Student: The target is a colicin D immunity protein domain-containing protein from Bacteroidota: MDKVGIWKKYEMFDLFKDLEQAEEVLSKLTGGSSNNFNSVEDFYNAFVEELYDLKGQNVPNFEQICLWFAPTSAWDDFVGLDGMELANRIYERAEKWNKNNL

The starting nanobody, numbered sequentially, is: QLQLVESGGGLVQAGGSMRLSCAASGFTDILYVGWHRQAPGKQRELVAKILLDSTYIDDSVKGRFTISRDNTKNTVYLQMNSLKVEDTAVYYCAAMTVADGRRYEYWGQGTQVTVSS

Tutor: All structures and outcomes here are computed predictions, plausible but untested by experiment.

Student: Would R103→Y, in the binder's CDR3, count as an affinity-maturing substitution?

Tutor: No, it erodes predicted affinity. R103 forms a salt bridge with target D76, hydrogen-bonds to N88 and the backbone of F69 and A70, and rests against P71, M84 and A87. Tyrosine lacks the charge and multiple donors this network probably needs, and the candidate has no reliable placement.

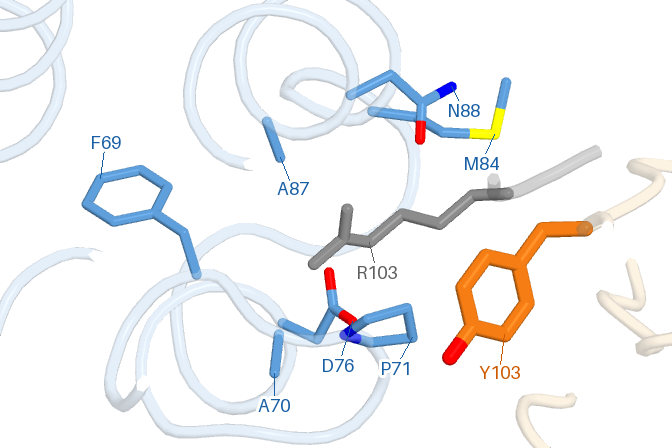
R103→Y laid onto the earlier pose, with the old side chain gray, the new one orange, and target residues including F69, D76 and N88 blue. Each close-up shows one of several predicted models, with close polar atoms joined by dashes; only those that persist from model to model count as bonds in the text.

Student: Any binding penalty from R103→V?

Tutor: Yes, a large predicted penalty. The pose is uncertain, but a short, nonpolar valine seems unable to replace arginine's reach or polar bonds.

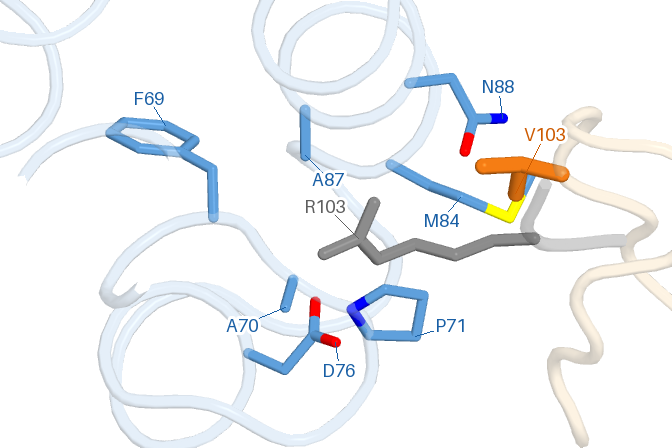
R103→V laid onto the earlier pose, near target A70, D76 and N88.

Student: Is R102→P, next door, a gain, a loss or neutral for binding?

Tutor: A predicted loss. R102 pairs with the target's acidic E85 and E92 and leans on N88. Proline removes the charge and may distort the loop, though no dependable pose confirms that.

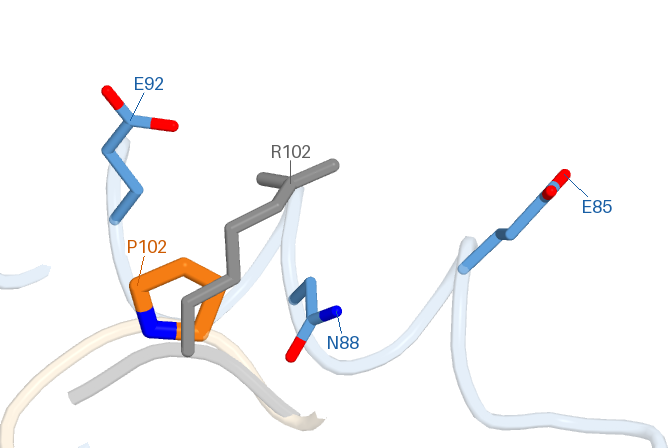
R102→P with target E85, N88 and E92.

Student: Were the binder to carry E105→G in CDR3, how would it fare?

Tutor: Likely far better than the start, and it becomes the reference. E105 lies against target M84, whereas glycine only grazes L81 and M84. Binder L51 picks up contact with target D76 as binder M96 loses it. Removing a negative charge from a greasy patch on an acidic surface may be what helps.

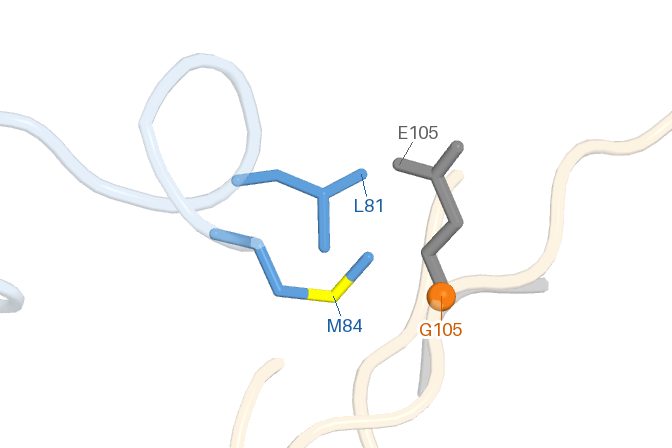
E105→G with target L81 and M84.

Student: Does T28→S, in CDR1, mature affinity?

Tutor: No, predicted affinity stays flat, so the reference keeps threonine. Neither residue makes lasting contact with the target.

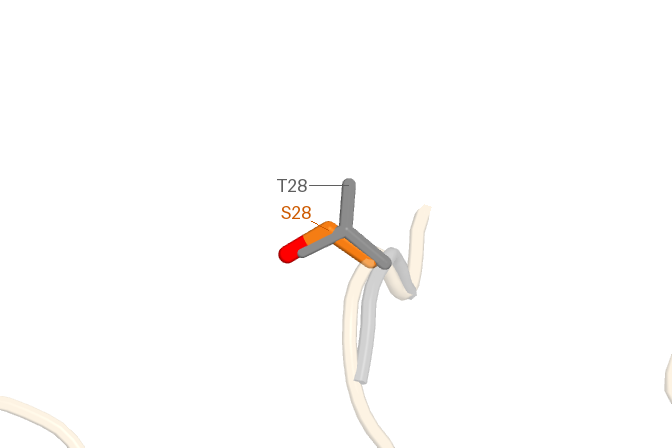
T28→S, with no target residue near enough to draw.

Student: Is there a penalty for K49→H in CDR2?

Tutor: None; it's a predicted bonus, and it joins E105→G in the reference. K49 hydrogen-bonds to the backbone of target D76 and D77, while histidine has no stable contact in this candidate. The contacts don't explain the improvement.

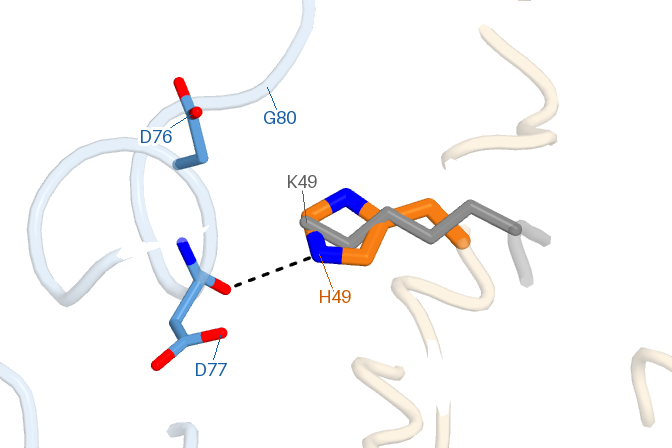
K49→H with target D76, D77 and G80.

Student: On this reference, how would you label T28→S: gain, loss or neutral?

Tutor: A predicted gain, and it is carried forward. Position 28 still sits clear of the target. In the binder's framework, however, H36 and L46 now meet target G80, and H36 hydrogen-bonds to the backbone of target L81, while binder Y32 leaves G80. Any effect seems indirect and dependent on the surrounding sequence.

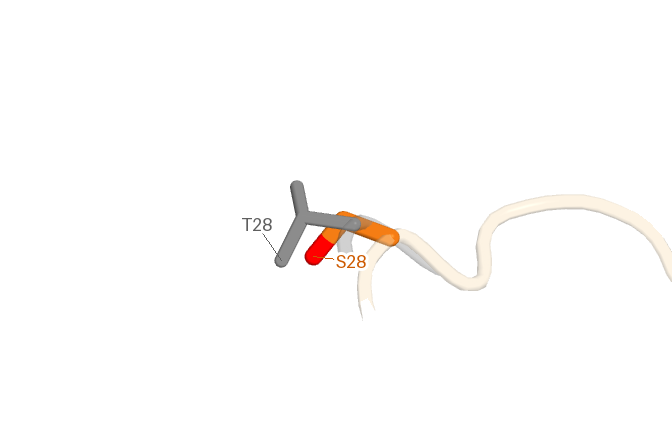
T28→S, with no target residue within drawing range.

Student: How would a binder with L51→D in CDR2 compare?

Tutor: Likely worse than the reference. L51 nestles against target T72, D76 and D77. Aspartate gives up that packing and puts a negative charge beside D77, which probably repels it. Binder M96 also replaces L52 in touching target T72.

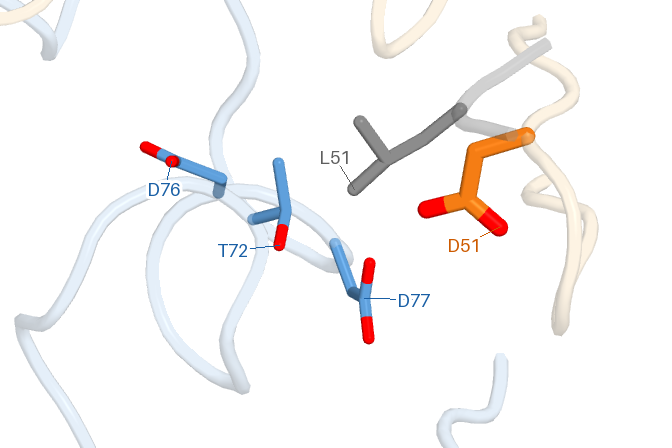
L51→D with target T72, D76 and D77.

Student: Would R103→Y mature affinity in the current reference?

Tutor: No, it sharply erodes predicted affinity. Arginine still holds its network around target D76 and N88, and the tyrosine candidate again cannot be placed with confidence. The retained substitutions apparently don't make that anchor dispensable.

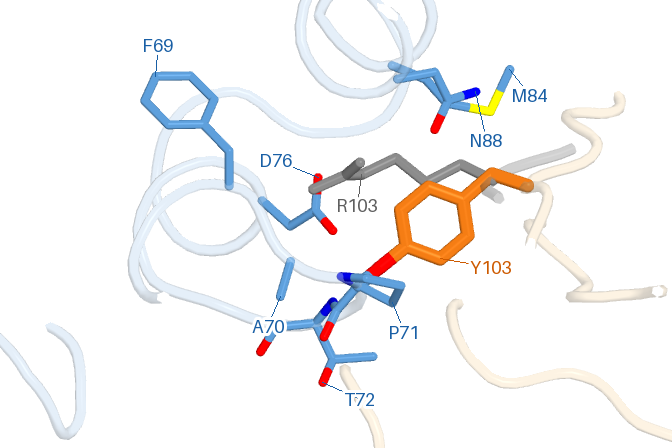
R103→Y with target residues including P71, D76 and N88.

Student: Does L51→G carry a binding penalty?

Tutor: Yes, a penalty is predicted. Glycine loses leucine's contacts with target T72, D76 and D77, and binder L52 also lets go of T72. Binder Y32 shifts from target L81 to T72 and D76, seemingly without making up for the missing side chain.

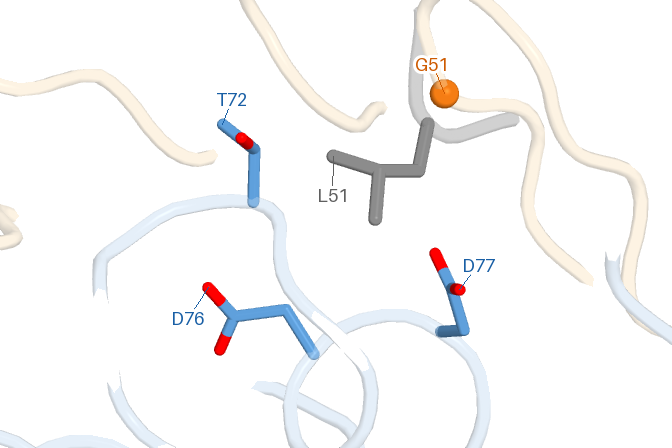
L51→G with target T72, D76 and D77.

Student: Gain, loss or neutral for Y32→P in CDR1?

Tutor: A large predicted loss. Tyrosine rests on target L81, whereas proline touches T72. The framework contacts of binder H36 and L46 with target G80 disappear, as does the H36 hydrogen bond to L81. Tyrosine may help seat that whole face, or proline may bend the backbone unfavorably.

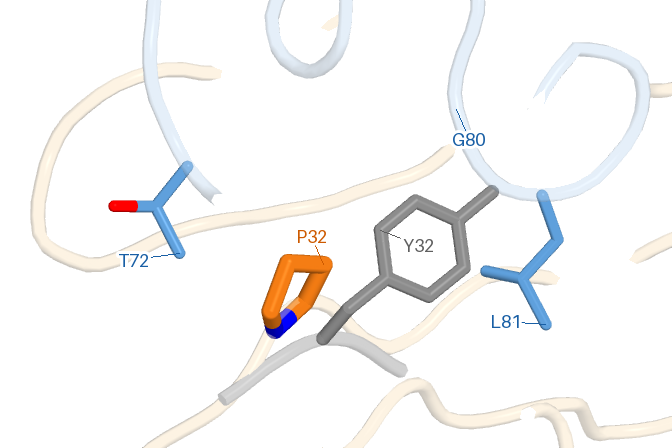
Y32→P with target T72, G80 and L81.

Student: If the binder carried M96→S in CDR3, how would it do?

Tutor: Likely far worse than the reference. Methionine makes a hydrophobic contact with target L81. Small, polar serine presumably cannot cover that leucine, although its pose is unresolved.

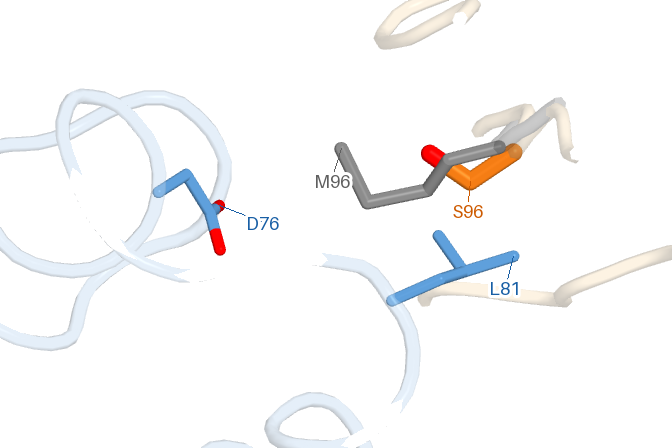
M96→S laid onto the earlier pose, near target D76 and L81.

Student: Is R103→E an affinity-maturing change?

Tutor: No, modelled affinity falls steeply. The arginine network is gone and the binder adopts a different pose, with glutamate against target E11, F13 and D14. It hydrogen-bonds to the backbone of the last two but sits near D14's like charge. Repulsion from target D76 plausibly disfavors the original site.

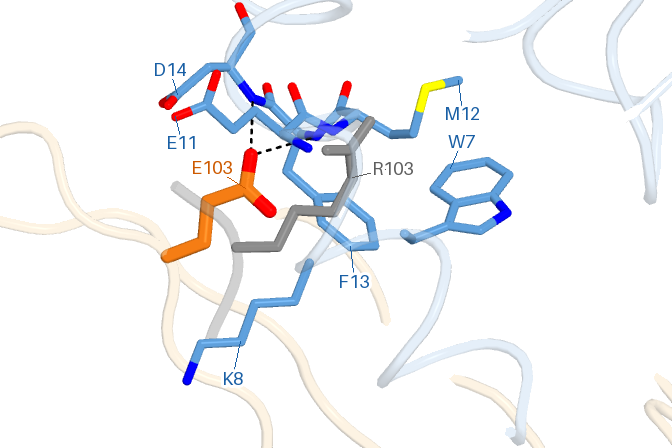
R103→E with the old binder laid onto the new pose, near target E11, F13 and D14.

Student: Any cost to binding from R102→Y?

Tutor: Yes, a predicted cost. The salt bridge to target E92 gives way to packing against N88. Elsewhere, binder Y32, H49 and D59 gain contacts with target G80, D77 and G31, respectively, while binder L46 leaves G80 and H49 loses its bond to the D76 backbone. Together with the proline result, this suggests that positive charge matters here.

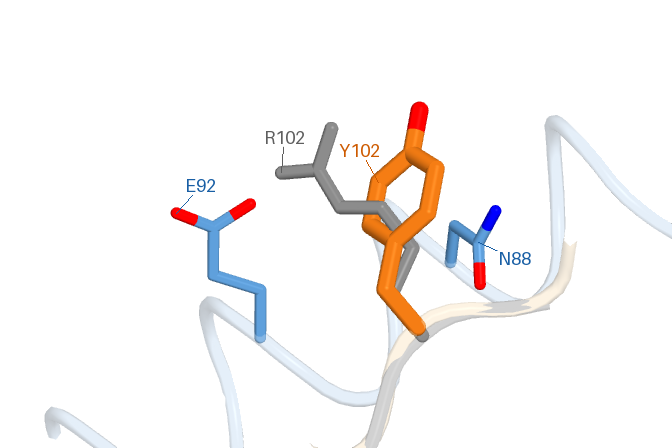
R102→Y with target N88 and E92.

Student: Which label fits M96→H: gain, loss or neutral?

Tutor: Neutral, as modelled, so methionine stays. Histidine also lies against target L81, though binder Y32 loses its contact there. Set beside serine, it suggests that enough bulk to reach L81 matters more than methionine itself.

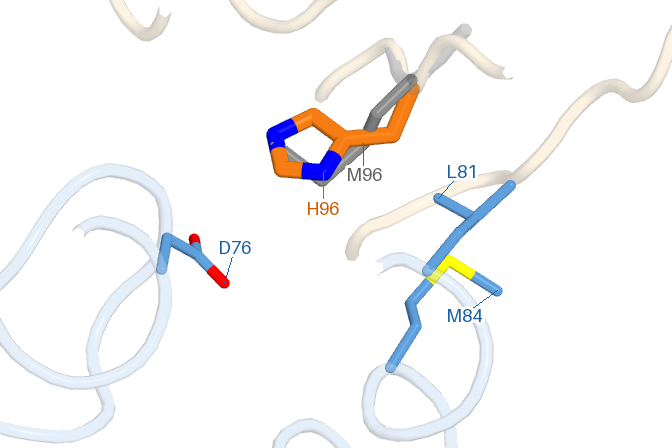
M96→H with target D76, L81 and M84.

Student: How would A95→D, at the base of CDR3, fare?

Tutor: Likely far worse than the reference. Alanine only brushes target L81, and the aspartate candidate has no trustworthy pose, so the contacts say little. A charge may be poorly tolerated beside that leucine, or may disturb the binder's own loop.

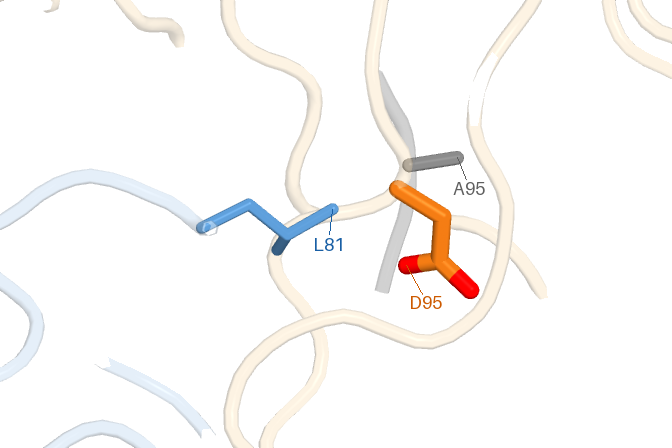
A95→D laid onto the earlier pose, near target L81.

Student: Would you consider L51→F affinity-maturing?

Tutor: No, it greatly erodes predicted affinity. Phenylalanine touches target T72, D76 and D77 just as leucine does, and binder M96 gains target M84. But binder H36 and L46 come away from target G80, and the H36 hydrogen bond to L81 breaks. The larger ring may prop the framework away from the target.

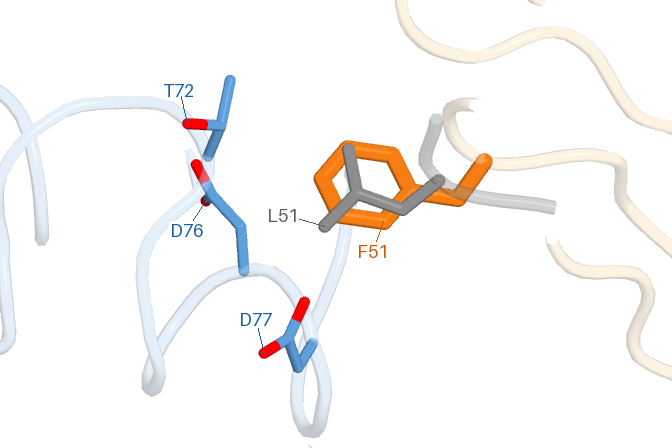
L51→F with target T72, D76 and D77.

Student: Which candidate ranks best overall?

Tutor: The one carrying T28→S/K49→H/E105→G, predicted to be far better than the start and to have a confidently modelled interface: QLQLVESGGGLVQAGGSMRLSCAASGFSDILYVGWHRQAPGKQRELVAHILLDSTYIDDSVKGRFTISRDNTKNTVYLQMNSLKVEDTAVYYCAAMTVADGRRYGYWGQGTQVTVSS

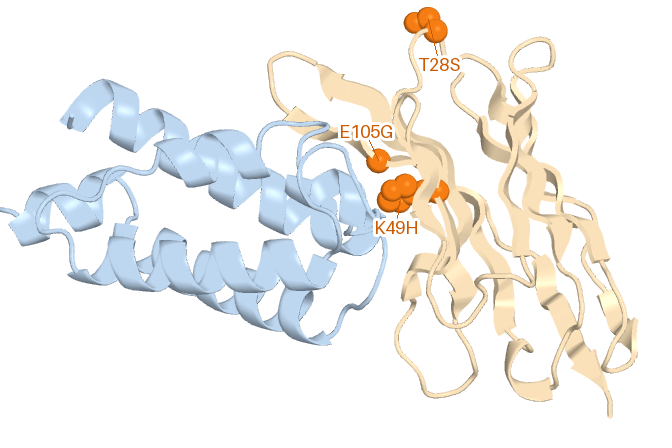
The whole final complex, with the target pale blue, the binder pale orange, and side chains that differ from the start as orange spheres.

Student: What does this target want from a binder?

Tutor: The predictions favor positive charge in CDR3 facing the target's acidic helices. Above all, that means arginine at binder position 103, engaging target D76, N88 and the backbone of F69 and A70. A second arginine at binder position 102 pairs with target E92.

They also favor enclosing target L81 with binder Y32, H36, A94, W107 and a sizeable residue at 96, either methionine or histidine. The framework extends this surface, with binder L46 on target G80 and binder R44 forming a salt bridge to target D82, although those two positions are not varied here. At binder position 51, a medium-sized hydrophobic leucine suits target T72, D76 and D77 better than glycine or phenylalanine does.

Glycine is preferred at binder position 105, as are histidine at 49 and, alongside it, serine at 28, the last two for unclear reasons. The predictions argue against acidic residues at binder positions 51, 95, 103 and 105, proline at 32 or 102, and serine at 96.